# An antibody Fv against asparaginyl-tRNA synthetase 1

A polar surface is difficult to recognize, because every group a binder buries must give up its hydrogen bonds to water. This site on asparaginyl-tRNA synthetase 1 posed that problem, with acidic, basic and amide side chains mingled on loops beside a helix. All structures and binding effects described here were computed, not measured.

Target: MSSEVIRGTAEMVLELYVSDREGNDATGDGTKEKPFKTGLKALMTVGKEPFPTIYVDSQKENERWDVISKSQMKNIKKMWHREQMKNDSREKKEAEDNLRREKNLEEAKKIIIKNDPSLPEPACERI

Starting Fv: VH: EVKLEESGGGLVQPGGSMKLSCVASRFDIKNFYMNWVRQSPEKGLEWVAQINNSSSGYATHYAESVKGRFTISRDDSKSSVYLQMNNLRAEDTGIYYCTGSRFSNWGQGTLVTVSA VL: DIVMTQAAPSVPVTPGESVSISCRSSKSLLNRNGYNDLYWFLQRPGQSPQLLIYRGDDRYSGVPDRFSGSGSGTAFTLRISRVEAEDVGVYYCMQIYDTVPTFGAGTKLELK

Predicted complex (target, then binder):
Amino acid sequence: MSSEVIRGTAEMVLELYVSDREGNDATGDGTKEKPFKTGLKALMTVGKEPFPTIYVDSQKENERWDVISKSQMKNIKKMWHREQMKNDSREKKEAEDNLRREKNLEEAKKIIIKNDPSLPEPACERI
Amino acid sequence: EVKLEESGGGLVQPGGSMKLSCVASRFDIKNFYMNWVRQSPEKGLEWVAQINNSSSGYATHYAESVKGRFTISRDDSKSSVYLQMNNLRAEDTGIYYCTGSRFSNWGQGTLVTVSA
Amino acid sequence: DIVMTQAAPSVPVTPGESVSISCRSSKSLLNRNGYNDLYWFLQRPGQSPQLLIYRGDDRYSGVPDRFSGSGSGTAFTLRISRVEAEDVGVYYCMQIYDTVPTFGAGTKLELK
Repeated sequence: MSSEVIRGTAEMVLELYVSDREGNDATGDGTKEKPFKTGLKALMTVGKEPFPTIYVDSQKENERWDVISKSQMKNIKKMWHREQMKNDSREKKEAEDNLRREKNLEEAKKIIIKNDPSLPEPACERI
Repeated sequence: EVKLEESGGGLVQPGGSMKLSCVASRFDIKNFYMNWVRQSPEKGLEWVAQINNSSSGYATHYAESVKGRFTISRDDSKSSVYLQMNNLRAEDTGIYYCTGSRFSNWGQGTLVTVSA
Repeated sequence: DIVMTQAAPSVPVTPGESVSISCRSSKSLLNRNGYNDLYWFLQRPGQSPQLLIYRGDDRYSGVPDRFSGSGSGTAFTLRISRVEAEDVGVYYCMQIYDTVPTFGAGTKLELK
């Protein structure tokens, strides 16, 4: 995937578009033509503050886009922060689990099968 | 500036039929879902039916209380939405409003009275 | 269906005072896009409903700034500061979070 596929340029993205009506988080890229479906996806794609201006579906029938409201932006930022905390907790737990696996592997290597004609097989040590 | 006008209401006996119309002016309904909402003193405001736009296949949805008896339709070339009401009951009495999917614009309503 | 409850059937007010109208939903209306699927309408005597507030706290075009919405999730408030005579009517909340839109029973604003 090139920078072109992500945003089409190397320059900073100034605007993102989110549409409940027409957006798609799987196929969208945040442009007017291919908006995201959710604001959370938009913020996750940027990955850090400061966030660009976000446009959402307009309430007015003769207008397509409006700038996201302050309250909506606040709520999406809360959702984004929660996801960041979940990721941090998952990484900490994975690091703890990896350390435990390494300790268990090292303890398994210390267990020597006492059958004189056979040696422990490396592929059979994991339990 | 946007205007929705309902018509076709009146007095009808239980078991009867009636067709309501809604005409939009200064508003292109082509890309919008459209709704019927009714109002009675006993039940207040009650959503009745919705019809989606052409890109969504004109899918229809109905309140459980009217399903099988009412049919919503639209003619985008006439900027119109319709509600065919069959097997009418006393509890269908009320003012029927046409409104867009954003609920930003409402017509004046048309009165439907179902009475023996 | 989501039940919308407006506990007060009427609220008396003196012109120039401020008033608050409450609405509760049986389910959280905060959607995955970070806004509440909650609307406020005014119906003046003999008129159709008119939109005042959308998405819980966004004022619709042309609505005076003395109207404001607040709350999130399951509890919402419409505040009207400096009430005027033309504010008399019935105020409804509505949800569109679910596939079946539902309305509160309404709260009538009456002049004392």

Numbering is sequential along each chain and follows no antibody scheme. In the starting model, heavy-chain R102, S104 and N105 hydrogen-bonded to the target loop bearing Q59 and E61. The light chain also cradled Q59, while its first binding loop, CDR-L1, reached target D20, K37, Q72 and N75. Each mutant was built on the best design so far, and its mutations were kept only if predicted binding improved.

1. For heavy-chain S104R + light-chain N33Q, computed binding was weaker than at the start. Serine had hydrogen-bonded to both the backbone and side chain of target Q59, whereas arginine merely lay against E61, and neighboring heavy-chain bonds also disappeared. Glutamine kept the bond to target D20 but lost contact with T38 and G39. Either longer side chain may have upset the hydrogen-bond geometry.

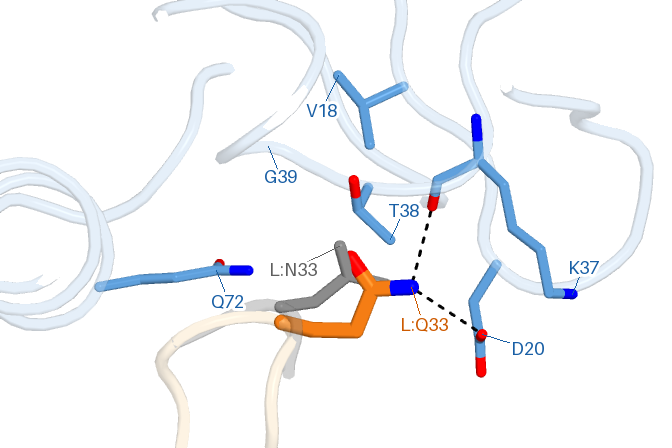
Light-chain N33Q near target D20, K37, T38 and G39, with the old side chain gray, the new one orange and target residues blue. Here and below, any dashes link polar atoms that lie close in one sampled model; the text counts only contacts that most of the models share.

2. Relative to the starting design, heavy-chain F27I + heavy-chain S104H + light-chain D58Y sharply lowered predicted affinity. The original residues had, respectively, rested on target E61, bonded to Q59 and grazed S69. The mutant could not be placed reliably, so loss of the serine's bonds was only one possible cause.

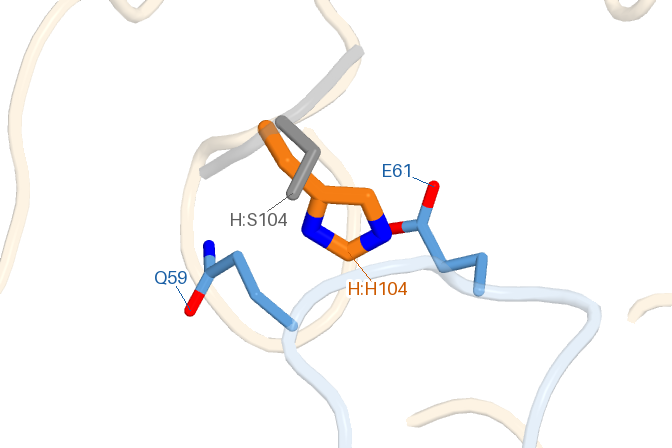
Heavy-chain S104H, overlaid on the earlier design's pose, beside target Q59 and E61.

3. The Fv carrying light-chain Y35R + light-chain Y54W was predicted to bind far less well than the starting design. Y35 had bonded to target D20 and leaned on Q72, while Y54 lay against target Q59. No dependable arrangement emerged. Arginine can pair with aspartate, but may have been a poor substitute for a ring that both packed and positioned a hydroxyl.

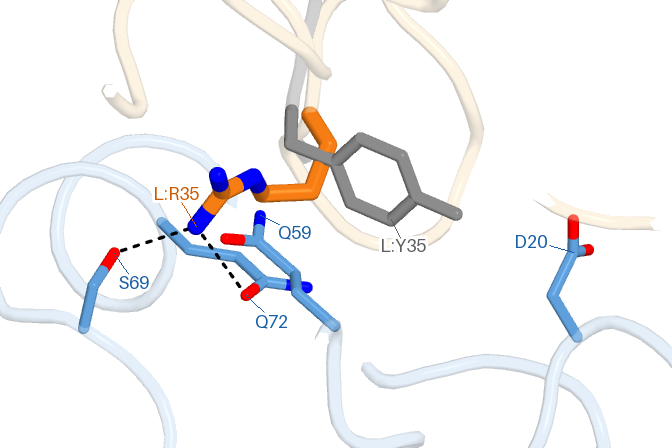
Light-chain Y35R with target D20, Q59, S69 and Q72.

4. The predicted outcome of light-chain R32A + light-chain P101L was a large loss of binding. Arginine had lain against target K37 and T38, despite sharing the lysine's charge, and proline had made no lasting contact. Reduced packing or an altered loop shape was plausible, but the new contacts remained uncertain.

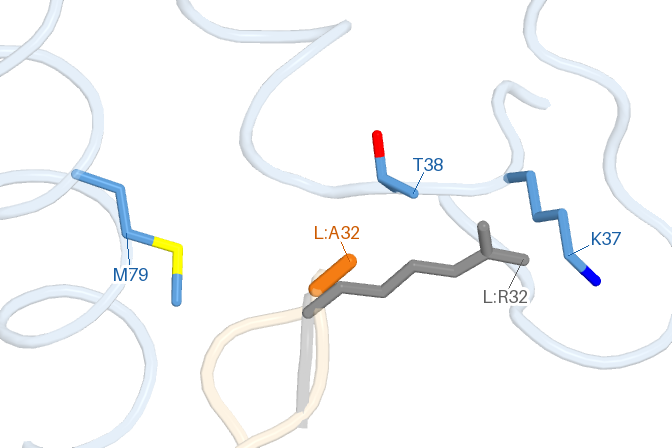
Light-chain R32A with target K37, T38 and M79.

5. For heavy-chain N52Y + light-chain R32K, the computed verdict was a large loss. Lysine retained the positive charge that had sat near target K37, and tyrosine added bulk at a position with no steady target contact. Without a trustworthy model of the complex, neither could be singled out.

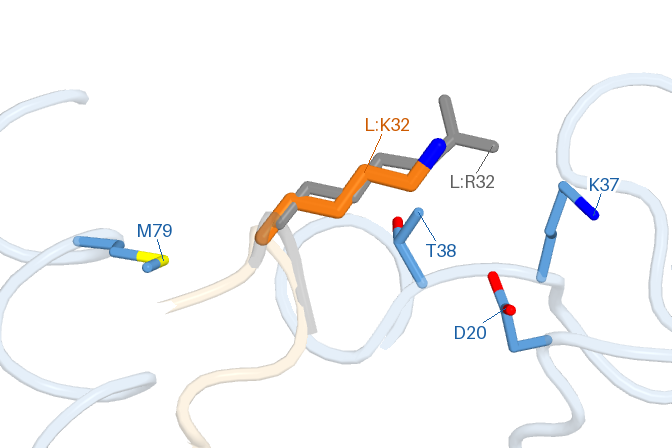
Light-chain R32K with target D20, K37, T38 and M79.

6. Heavy-chain F27I + light-chain Y35K gave much weaker computed binding. Two rings were removed, one from against target E61 and the other from Q72, along with the hydroxyl that bonded to D20. The new geometry was unresolved, but a second mutant offering a positive charge near target D20 had brought no benefit.

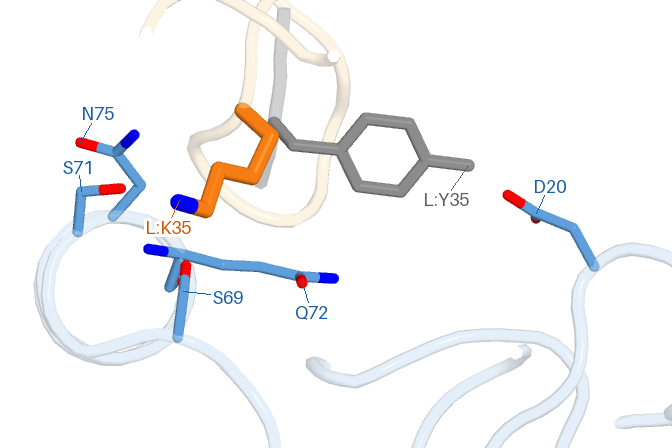
Light-chain Y35K, overlaid on the earlier design's pose, near target D20, Q72 and N75.

7. With the starting design still the baseline, heavy-chain F27N + heavy-chain R102L + heavy-chain S104N greatly reduced expected affinity. All three original residues had engaged the target loop from S58 to E61. Replacing them together probably disturbed too much of that grip, although no convincing placement was found to confirm it.

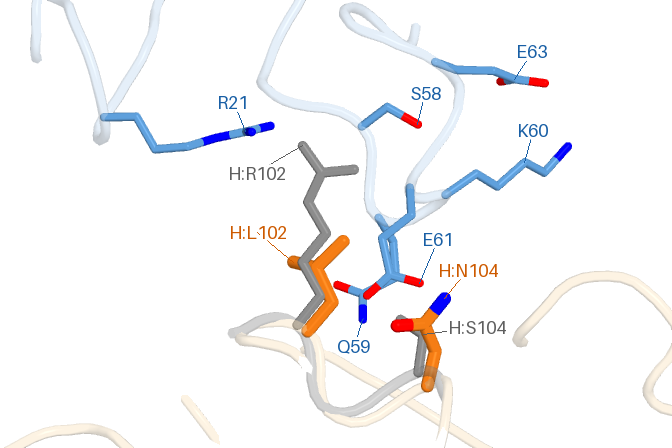
Heavy-chain R102L + S104N, overlaid on the earlier design's pose, near target R21 and S58 to E61.

8. The mutant bearing heavy-chain F32N + light-chain G34Y outperformed the starting design in predicted binding, and both mutations were kept. Asparagine exchanged phenylalanine's packing on target E61 for a hydrogen bond to its backbone. Tyrosine preserved glycine's backbone bond to target N75 and reached L40 and M79, a nonpolar patch suited to a ring. Together these gains apparently outweighed lost light-chain bonds to target D57, Q59 and Q72.

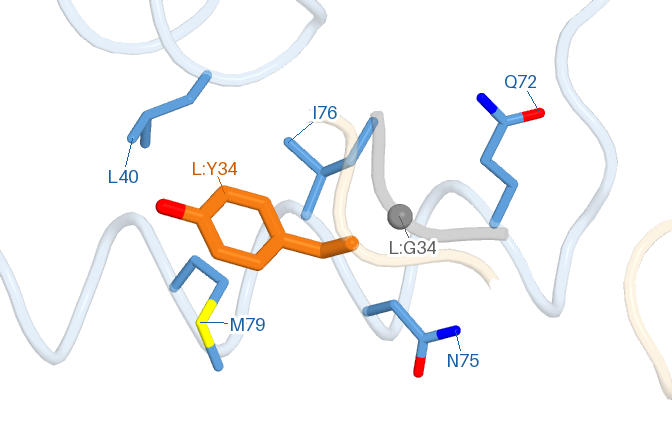
Light-chain G34Y with target L40, N75, I76 and M79.

9. Heavy-chain R26M + heavy-chain R102G produced no real change in modelled binding, and neither was kept. Position 26 only brushed target N62, before and after. Glycine surrendered arginine's packing and its bond to target S58, but retained the backbone bonds to Q59 and E61. Relief of repulsion from target R21 may have offset the losses.

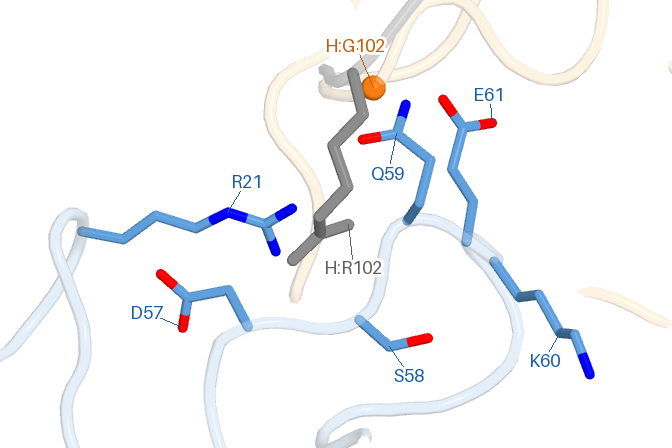
Heavy-chain R102G with target R21 and D57 to E61.

10. The prediction for heavy-chain S101Y + light-chain R55S was neutral, leaving the best design so far in place. Tyrosine kept the backbone bond to target E61 and added contact with R21, while serine bonded to target Q72 as arginine had. Elsewhere, the light chain gained a bond to target Q59 and lost one to K37. The changes seemed to balance.

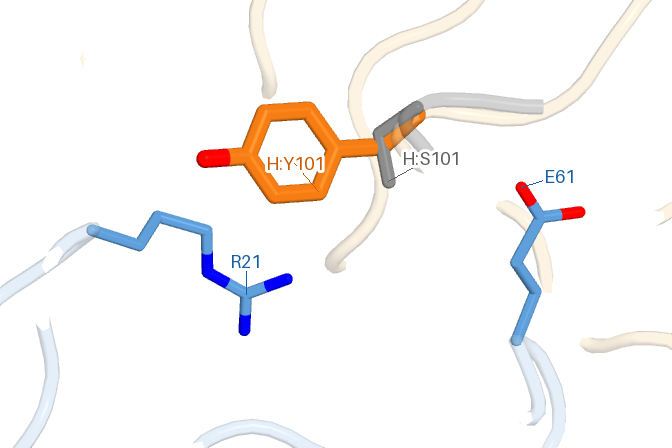
Heavy-chain S101Y with target R21 and E61.

11. Binding computed for heavy-chain S104Y + light-chain R32N was far weaker. By this stage the serine engaged both Q59 and E61 of the target, and the arginine rested against K37. The mutant had no reliable bound structure, but a bulky ring could well have crowded the serine's polar niche.

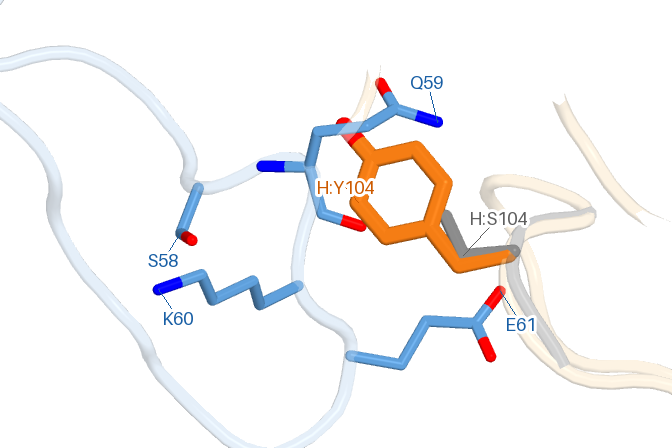
Heavy-chain S104Y, overlaid on the earlier design's pose, beside target S58 to E61.

12. Against the best design so far, heavy-chain F27Y + heavy-chain S104R steeply lowered predicted affinity. Phenylalanine had lain across target E61 and N62, and serine had held Q59. The replacements could not be located with confidence, though another loss involving position 104 suggested that it had little room for larger residues.

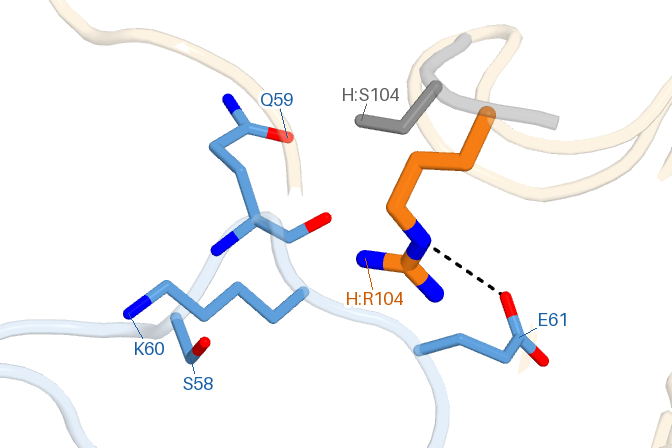
Heavy-chain S104R with target S58, Q59, K60 and E61.

13. The Fv with heavy-chain F27W + light-chain Y60H fell far short of the best design so far in modelled binding. Tryptophan still touched target E61 but lost N62, and histidine gave up tyrosine's packing against target Q59 and K60. Heavy-chain S104, although unchanged, also lost its bonds to Q59. Light-chain bonds regained elsewhere evidently did not compensate.

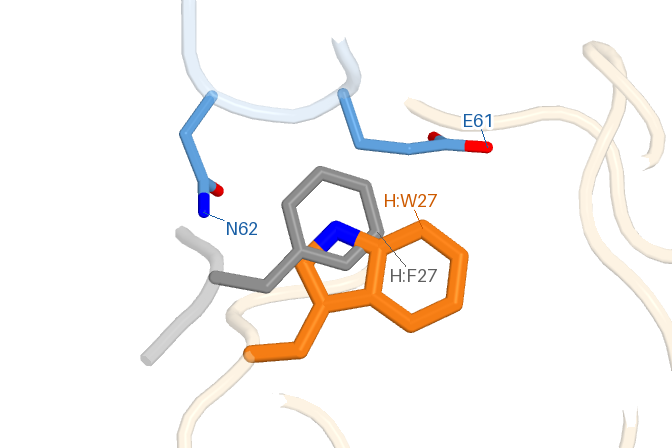
Heavy-chain F27W with target E61 and N62.

14. The expected result of heavy-chain Y33G + heavy-chain S104Y was a large loss of binding. Glycine removed a ring that had rested on target R21, while tyrosine again replaced the serine bonded to Q59. Either could have mattered, and the complex was too uncertain to distinguish them.

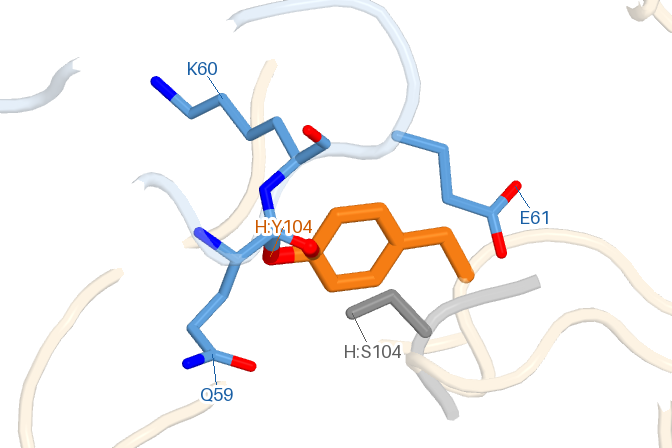
Heavy-chain S104Y with target Q59, K60 and E61.

15. For heavy-chain F27I + light-chain R32I, the computed verdict was a gain, and both were carried forward. Heavy-chain I27 preserved packing against target E61 and N62. Light-chain I32 lay against target T38 instead of K37, removing a close pair of positive charges. Mutants with alanine or asparagine there had fared badly, so branched nonpolar bulk may have mattered as well as neutrality. F27I had itself appeared in losing mutants, a warning against judging one mutation by its company.

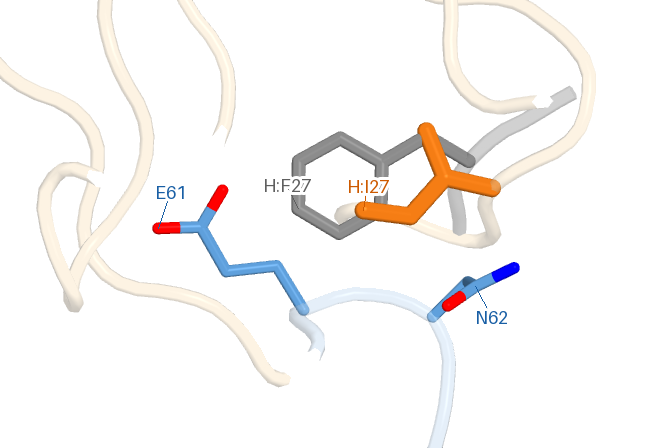
Heavy-chain F27I with target E61 and N62.

16. Heavy-chain S56D + light-chain V100P left computed binding essentially unaltered and were not retained. Neither position made steady contact with the target before or after mutation, consistent with the neutral result.

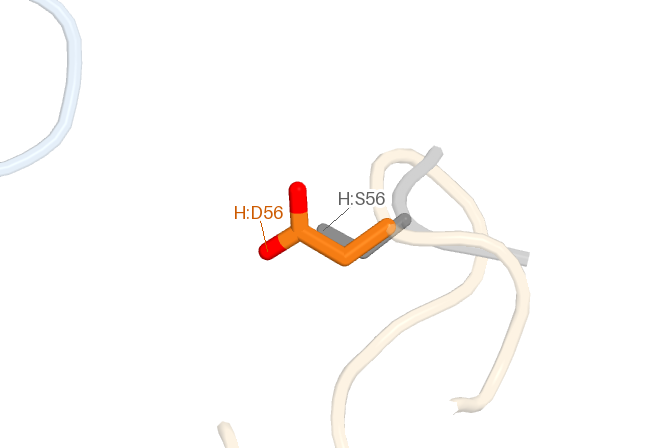
Heavy-chain S56D, with no target residue near enough to be drawn.

17. Compared with the best design so far, heavy-chain N53I + light-chain Y39Q + light-chain T99S raised predicted affinity, and all three were kept. Where tyrosine had only skimmed target Q59, glutamine formed a hydrogen bond, as two amides readily can. Light-chain R55 also regained its bond to the backbone of target D57. The other two positions had no steady target contact, making Y39Q the likeliest contributor, although it was never tested alone.

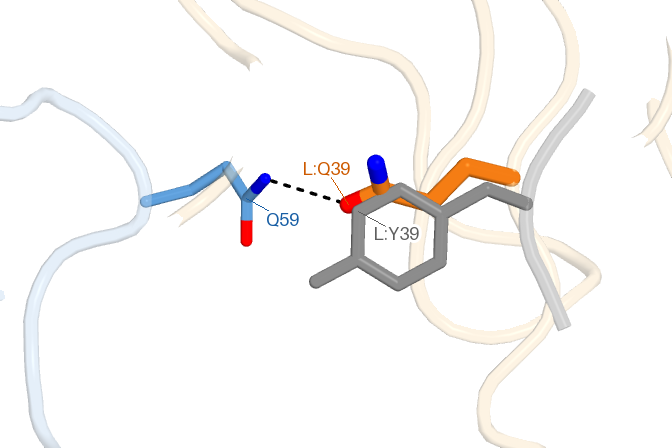
Light-chain Y39Q with target Q59.

This last mutant was the best overall, combining heavy-chain F27I + F32N + N53I with light-chain R32I + G34Y + Y39Q + T99S. It was predicted to bind far better than the starting Fv, with moderate confidence in the modelled interface.

Final Fv: VH: EVKLEESGGGLVQPGGSMKLSCVASRIDIKNNYMNWVRQSPEKGLEWVAQINISSSGYATHYAESVKGRFTISRDDSKSSVYLQMNNLRAEDTGIYYCTGSRFSNWGQGTLVTVSA VL: DIVMTQAAPSVPVTPGESVSISCRSSKSLLNINYYNDLQWFLQRPGQSPQLLIYRGDDRYSGVPDRFSGSGSGTAFTLRISRVEAEDVGVYYCMQIYDSVPTFGAGTKLELK

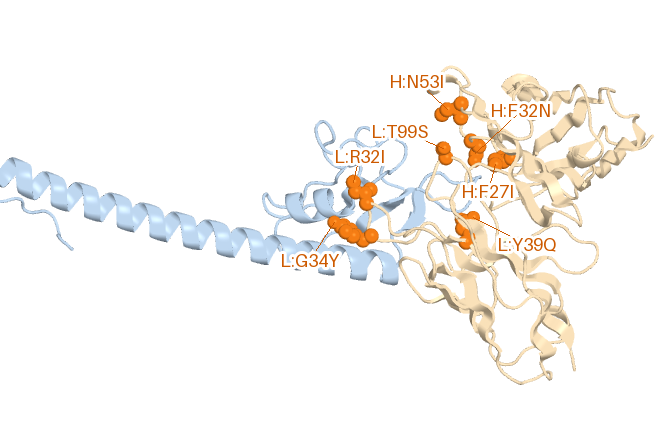
The final complex, with the target pale blue, the binder pale orange and side chains that differ from the start as orange spheres.

The predictions favored a close polar fit around target Q59 and E61. Heavy-chain residues 101 to 105 supplied backbone hydrogen bonds, supported by the small hydroxyl side chain of S104 and by amides at heavy-chain 32 and 105 and light-chain 39. Light-chain L51, Y54 and Y60 enclosed Q59, and heavy-chain I27 lay along E61 and N62. Side chains seemed more negotiable at heavy-chain 101 and 102, where the backbone bonds survived substitution.

Across the rest of the site, the favored light-chain residues were a branched nonpolar one at 32 against target T38, asparagine at 33 for the adjoining target backbone, an aromatic ring at 34 over target L40 and M79, and tyrosine at 35 for target D20 and Q72. The predictions disfavored mutants that enlarged heavy-chain S104, put larger aromatics at heavy-chain 27, or placed a positive charge at light-chain 35. Because mutations always came in groups, each of these preferences remained an inference.